# Side-chain swaps in a nanobody against the acetolactate synthase small subunit

The target was the acetolactate synthase small subunit from Gammaproteobacteria, possibly a single domain of it.

Target sequence: MRRILSVLLENESGALSRVIGLFSQRGYNIESLTVAPTDDPTLSRMTIQTVGDEKVLEQIEKQLHKLVDVLRVSELGQGAHVRGKSCW

Starting nanobody, numbered sequentially along the chain: QVQLVESGGGLVQAGGSLRLSCAASGSIGSILLMGWYRQAPGKQRELVATIDSEGRTNYADSVKGRFTISRDNAKNTVYLQMNSLKPEDTAVYYCRHWILRGGIVNMYWGQGTQVTVSS

All structures and binding effects described here were computed, not measured.

## 1. p.Thr50Gln

Thr50, in the nanobody's CDR2, made no lasting contact with the target. The swap to glutamine was predicted to improve binding, and the mutant became the template for further swaps. Gln50 hydrogen-bonded to the backbone of target Gly21 and to Ser24 on the same helix, while nanobody Tyr37 also gained a bond to Ser24. The longer amide side chain probably spanned a gap that threonine could not.

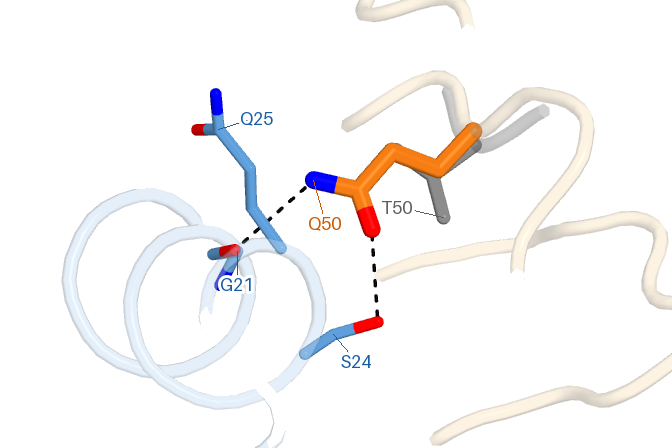
The p.Thr50Gln swap near target Gly21, Ser24 and Gln25, with the old side chain in gray, the new one in orange and target residues in blue. These views use one predicted model apiece and draw its polar contacts as dashes; a bond that most other predictions lack is treated as absent in the text.

## 2. p.Val105Ser

In CDR3, Val105 lay against target Ile20 and Leu33 and shared a backbone hydrogen bond with that leucine's strand. The serine mutant was expected to be a far weaker binder and was dropped. It could not be placed reliably on the target. Serine offers the same backbone groups, so the likely loss was the nonpolar packing that supported the strand pairing.

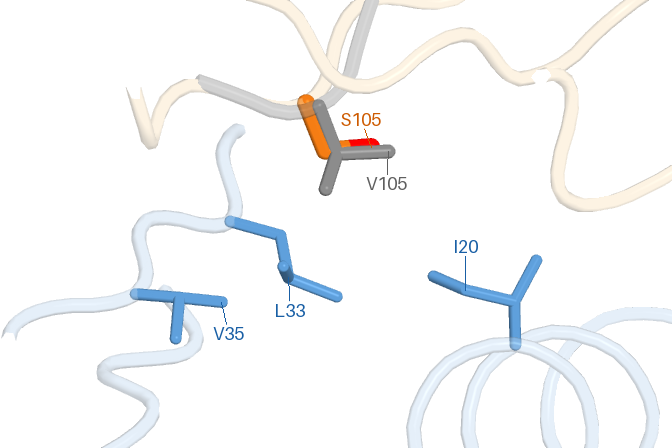
The p.Val105Ser swap with target Ile20, Leu33 and Val35.

## 3. p.Asp52Lys, p.Gly103Pro and p.Val105Ile

Asp52 in CDR2 only grazed target Ser17 and Arg18. In CDR3, Gly103 and Val105 made backbone bonds to target Val35 and Leu33, respectively, and Val105 also packed against Ile20 and Leu33. Together, the swaps were predicted to impair binding severely, so the template stood. No dependable binding geometry emerged. Lysine may have been repelled by Arg18, or isoleucine may have crowded its site, but this mutant could not separate the causes.

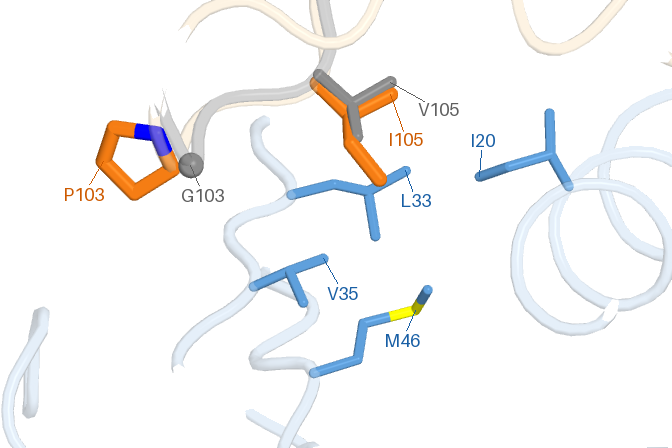
The p.Val105Ile and p.Gly103Pro swaps with target Ile20, Leu33, Val35 and Met46.

## 4. p.Glu54Asp

Glu54 in CDR2 formed a salt bridge with target Arg18, hydrogen-bonded to Ser13 and rested against Ser13 and Gly14. Shortening it to aspartate was predicted to leave binding essentially unchanged, and glutamate was retained. Asp54 kept the salt bridge but gave up the other contacts, suggesting that charge pairing mattered more here than reach.

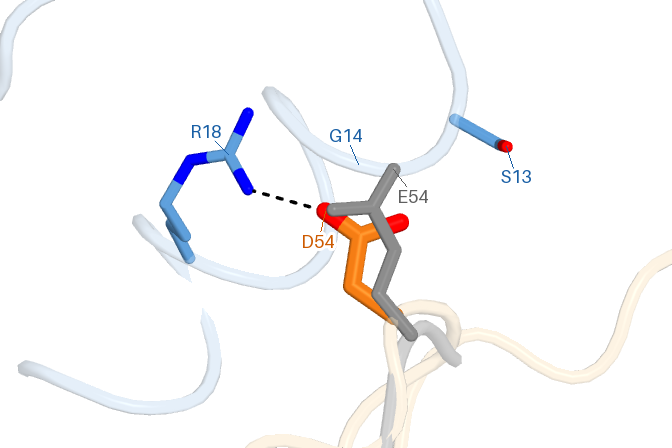
The p.Glu54Asp swap with target Ser13, Gly14 and Arg18.

## 5. p.Asp52Trp, p.Glu54Tyr and p.Asn58Gln

Within CDR2, Asp52 brushed target Ser17 and Arg18, Glu54 engaged Ser13, Gly14 and Arg18, and Asn58 leaned on Gln25. This combination was predicted to destabilize the complex greatly and was discarded. The nanobody's position became uncertain. Plausibly, the aromatic rings crowded the helix while the acidic partner of Arg18 was lost, although no swap was tested alone.

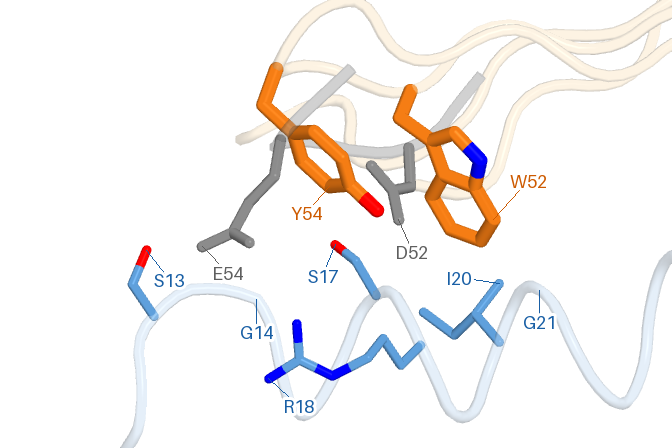
The p.Glu54Tyr and p.Asp52Trp swaps with target Ser13, Gly14, Ser17, Arg18, Ile20 and Gly21.

## 6. p.Leu33Ser

The nanobody's Leu33, in CDR1, covered target Ile20 and Gly21. Serine here was expected to hurt binding, and leucine stayed. Ser33 scarcely reached Ile20. Nanobody Gln50 also lost its bond to Gly21, Ser53 its backbone bond to Ser17, and Glu54 its packing against Gly14. Leucine therefore seemed both to cover a nonpolar patch and to help seat CDR2.

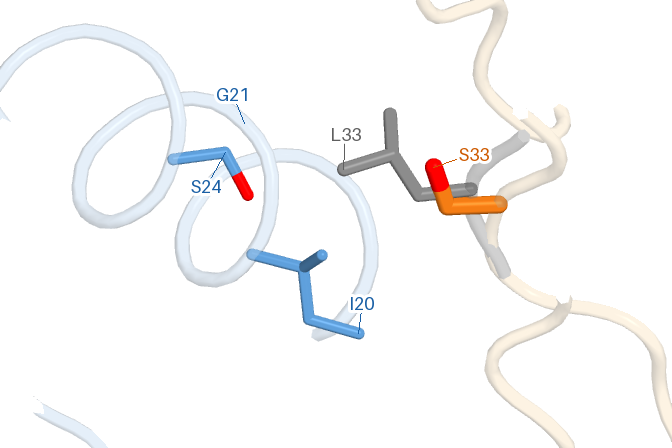
The p.Leu33Ser swap with target Ile20, Gly21 and Ser24.

## 7. p.Leu33Lys

The same nanobody leucine, lying over target Ile20 and Gly21, was exchanged for lysine. A much weaker binder was expected, and the template was kept. The model found no convincing arrangement of the complex. Lysine has a long aliphatic stem, but burying its charged tip against this uncharged patch was probably costly.

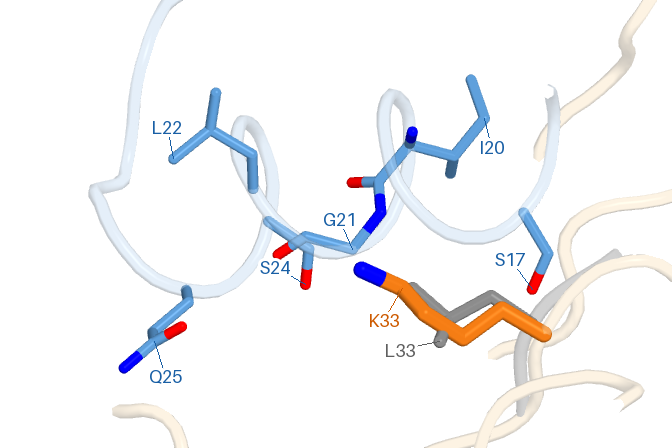
The p.Leu33Lys mutant laid onto the template's pose, with target Ser17, Ile20, Gly21, Leu22, Ser24 and Gln25.

## 8. p.Gly103Pro

Gly103 in CDR3 was linked to target Val35 by a hydrogen bond between backbones. Proline alone was predicted to have little effect on binding and was not carried forward. The bond persisted, presumably through the carbonyl, since proline has no amide hydrogen. This tolerance suggested that the losses in mutant 3 involved its other swaps.

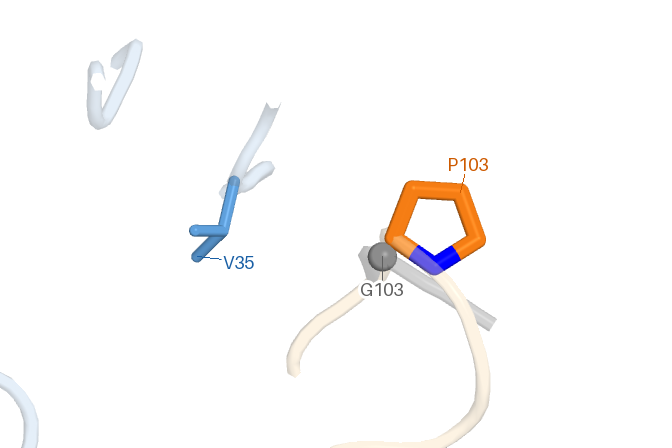
The p.Gly103Pro swap with target Val35.

## 9. p.Leu33Thr

Threonine replaced the CDR1 leucine that packed against target Ile20 and Gly21. The swap was predicted to impair binding sharply and was set aside. Thr33 still touched Ile20 but not Gly21, and target Ser24 lost both its bond to nanobody Tyr37 and its packing with Trp98. A short, partly polar side chain apparently filled the space poorly, though the contacts did not explain why it fared worse than serine.

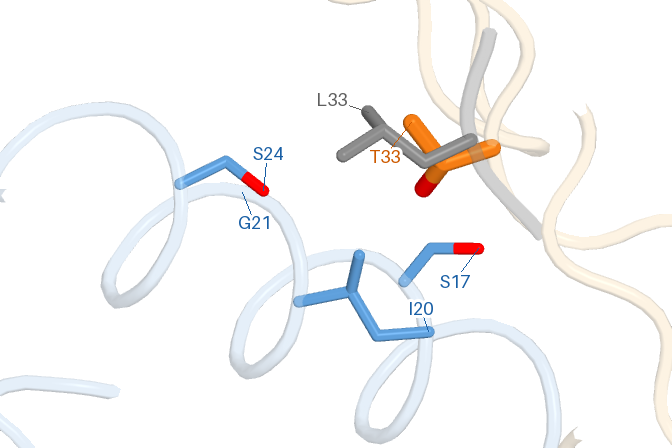
The p.Leu33Thr swap with target Ser17, Ile20, Gly21 and Ser24.

## 10. p.Ser53Asn, p.Asn58Ser and p.Trp98Tyr

In CDR2, the Ser53 backbone bonded to target Ser17, and Asn58 rested on Gln25. Trp98 in CDR3 contacted target Ile20, Ser24 and Ile30. The mutant was expected to be a stronger binder and became the template, with all its swaps.

Asn53 hydrogen-bonded to target Ser13, including its backbone, and to Ser17. Ser58 bonded to Gln25, while Tyr98 retained only Ile20. Elsewhere, nanobody Leu32 lost its backbone bond to Ser17, Leu33 its contact with Gly21, and Tyr37 its bond to Ser24. The new polar contacts may have outweighed these losses, but no single swap could be credited.

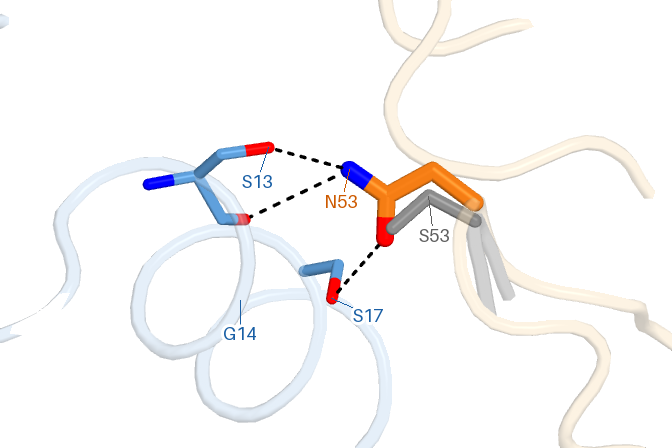
The p.Ser53Asn swap with target Ser13, Gly14 and Ser17.

## 11. p.Leu32Phe

Leu32 in CDR1 nestled against target Leu16 and Ile20. Phenylalanine was predicted to destabilize the complex markedly and was not adopted. The ring touched both residues as well as Ser17, but nanobody Asn53 lost a bond to Ser13. Its rigid bulk may have displaced the neighboring loop, so touching more of the target need not have meant a better fit.

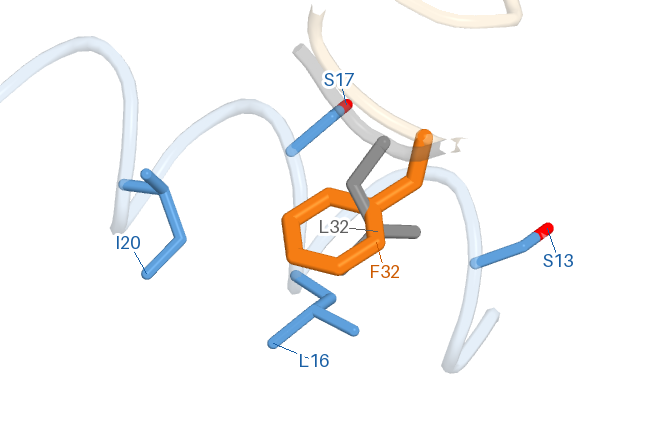
The p.Leu32Phe swap with target Ser13, Leu16, Ser17 and Ile20.

## 12. p.Asp52Leu

In the current template, Asp52 of CDR2 sat against target Ser17. Leucine was expected to help binding, and this mutant took over as the template. Leu52 packed against both Ser17 and Arg18. The backbones of nanobody Leu32 and Asn53 gained bonds to Ser17, and Leu100 in CDR3 met target Leu16. Despite the nearby positive charge, the site seemed to suit a medium-sized nonpolar group, perhaps lying along the arginine's aliphatic stem.

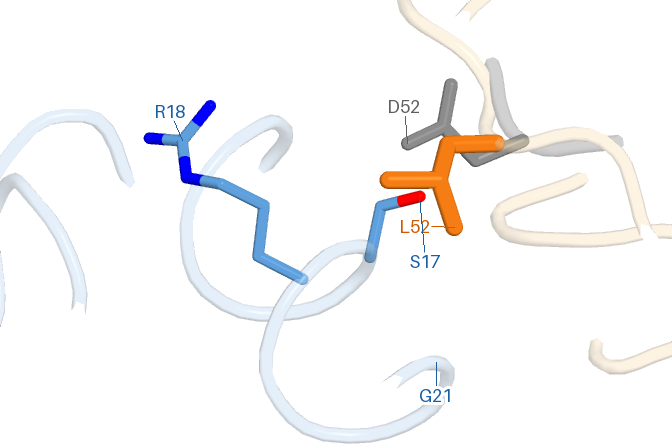
The p.Asp52Leu swap with target Ser17, Arg18 and Gly21.

## 13. p.Leu33Glu

Nanobody Leu33 now contacted only target Ile20. With glutamate in its place, the mutant was expected to be a far weaker binder, leaving the template unchanged. Glu33 still touched Ile20, and nanobody Leu47, Ser58 and Tyr98 picked up contacts with target Ser24, Gln25 and Ile30, respectively. However, Gln50 lost its bond to Ser24, Asn53 a bond to Ser13, and Leu100 its packing with Leu16. A carboxylate beside nonpolar Ile20 probably shifted the interface unfavorably.

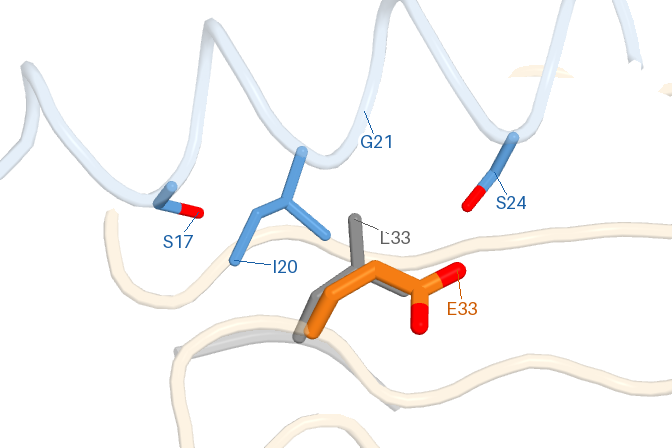
The p.Leu33Glu swap with target Ser17, Ile20, Gly21 and Ser24.

## 14. p.Leu32Val, p.Leu33Ile and p.Ser58Glu

Nanobody Leu32 packed against target Leu16, Ser17 and Ile20, with a backbone bond to Ser17. Its neighbor Leu33 touched Ile20, and Ser58 lay just within reach of Gln25. These swaps were jointly predicted to impair binding heavily, and none was kept.

Val32 preserved the packing but not the bond, Ile33 touched Ser17 and Ile20, and Glu58 skimmed Gly21 and Gln25. Although nanobody Val105 gained contact with Leu16, Gln50 lost its bond to Gly21, and Asn53 lost bonds to Ser13 and Ser17. Branching close to the CDR1 backbone may have disturbed the fit, but the glutamate could also have contributed.

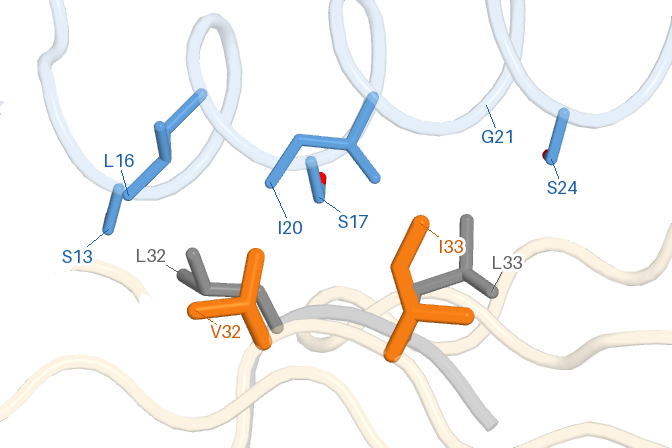
The p.Leu32Val and p.Leu33Ile swaps with target Ser13, Leu16, Ser17, Ile20, Gly21 and Ser24.

## 15. p.Met107Asn

Met107 in CDR3 lay against Ile30 in a target loop. Asparagine was expected to hurt binding considerably, so methionine remained. Asn107 made no persistent target contact, while nanobody Asn53 lost a bond to Ser13 and Leu100 parted from Leu16. The long, nonpolar methionine probably anchored this edge in a way that a short amide could not.

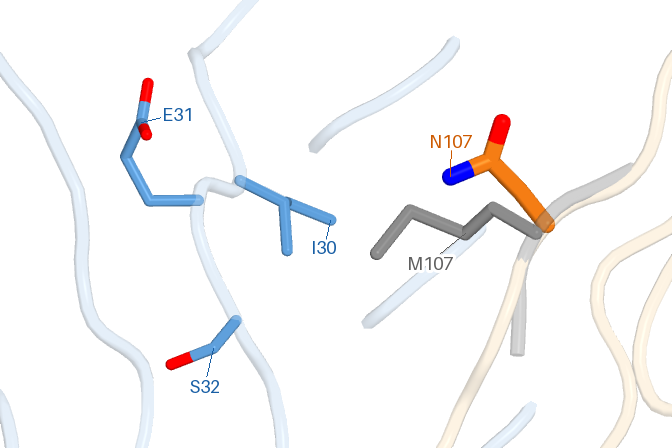
The p.Met107Asn swap with target Ile30, Glu31 and Ser32.

## 16. p.Tyr98Asp

Tyr98 in CDR3 rested on target Ile20. The aspartate swap was predicted to destabilize the complex and was not retained. Asp98 still contacted Ile20, but nanobody Leu100 and Met107 lost their packing with target Leu16 and Ile30. An aromatic ring, whether tryptophan or tyrosine, may have supported the surrounding nonpolar contacts better than a small acid.

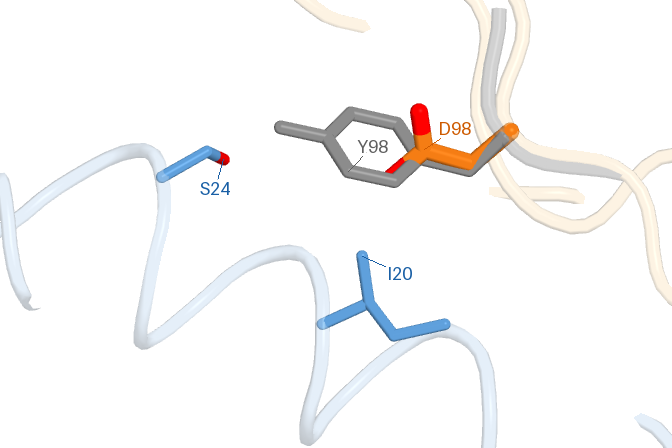
The p.Tyr98Asp swap with target Ile20 and Ser24.

## 17. p.Leu52Asn

Leu52 in CDR2 packed against target Ser17 and Arg18. The asparagine mutant was expected to be a weaker binder and did not replace the template. Asn52 touched only Ser17, and the backbone bonds from nanobody Leu32 and Asn53 to that serine disappeared. Because neutral asparagine resembled the original aspartate in this respect, leucine's advantage probably came from nonpolar packing rather than simply from removing a charge.

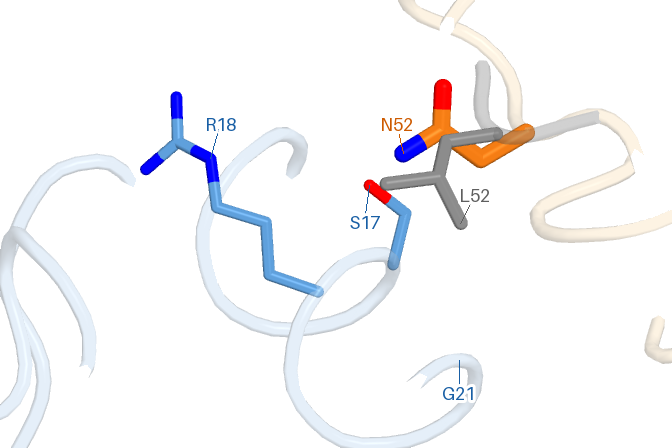
The p.Leu52Asn swap with target Ser17, Arg18 and Gly21.

## Final design and preferences of the target

The best design overall was mutant 12, which carried p.Thr50Gln, p.Asp52Leu, p.Ser53Asn, p.Asn58Ser and p.Trp98Tyr. It was expected to be a far stronger binder than the starting nanobody, and its interface was modelled with confidence.

Final sequence: QVQLVESGGGLVQAGGSLRLSCAASGSIGSILLMGWYRQAPGKQRELVAQILNEGRTSYADSVKGRFTISRDNAKNTVYLQMNSLKPEDTAVYYCRHYILRGGIVNMYWGQGTQVTVSS

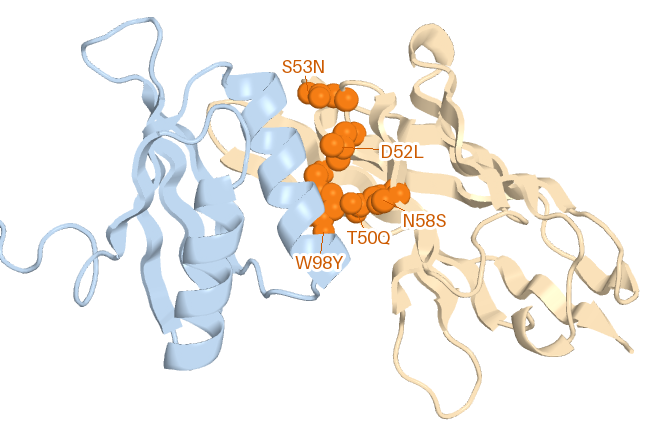
The whole final complex, with the target in pale blue, the nanobody in pale orange and side chains that differ from the start as orange spheres.

The predictions favored nonpolar cover for target Leu16 and Ile20 on the helix, Ile30 in the loop, and Leu33 and Val35 on the strand. In the nanobody, this meant leucines at 32 and 33, an aromatic residue at 98, Val105 and Met107, joined by the untested Leu100. Backbone bonds from positions 103 and 105 held CDR3 against the strand, and 103 tolerated proline.

Along the helix, the predictions favored Gln50 reaching target Gly21 and Ser24, Leu52 packing against Ser17 and Arg18, and either acid at 54 pairing with Arg18. Asn53 bonded to target Ser13 and Ser17, although its benefit was never separated from the accompanying swaps.

The predictions argued against polar or charged residues at nanobody position 33, small polar ones at 52, 98, 105 and 107, and phenylalanine at 32. Lysine or tryptophan at 52, tyrosine at 54 and β-branched replacements for both CDR1 leucines were disfavored only in combinations. Overall, the modelled target preferred closely fitted nonpolar side chains bordered by polar groups within reach of a partner.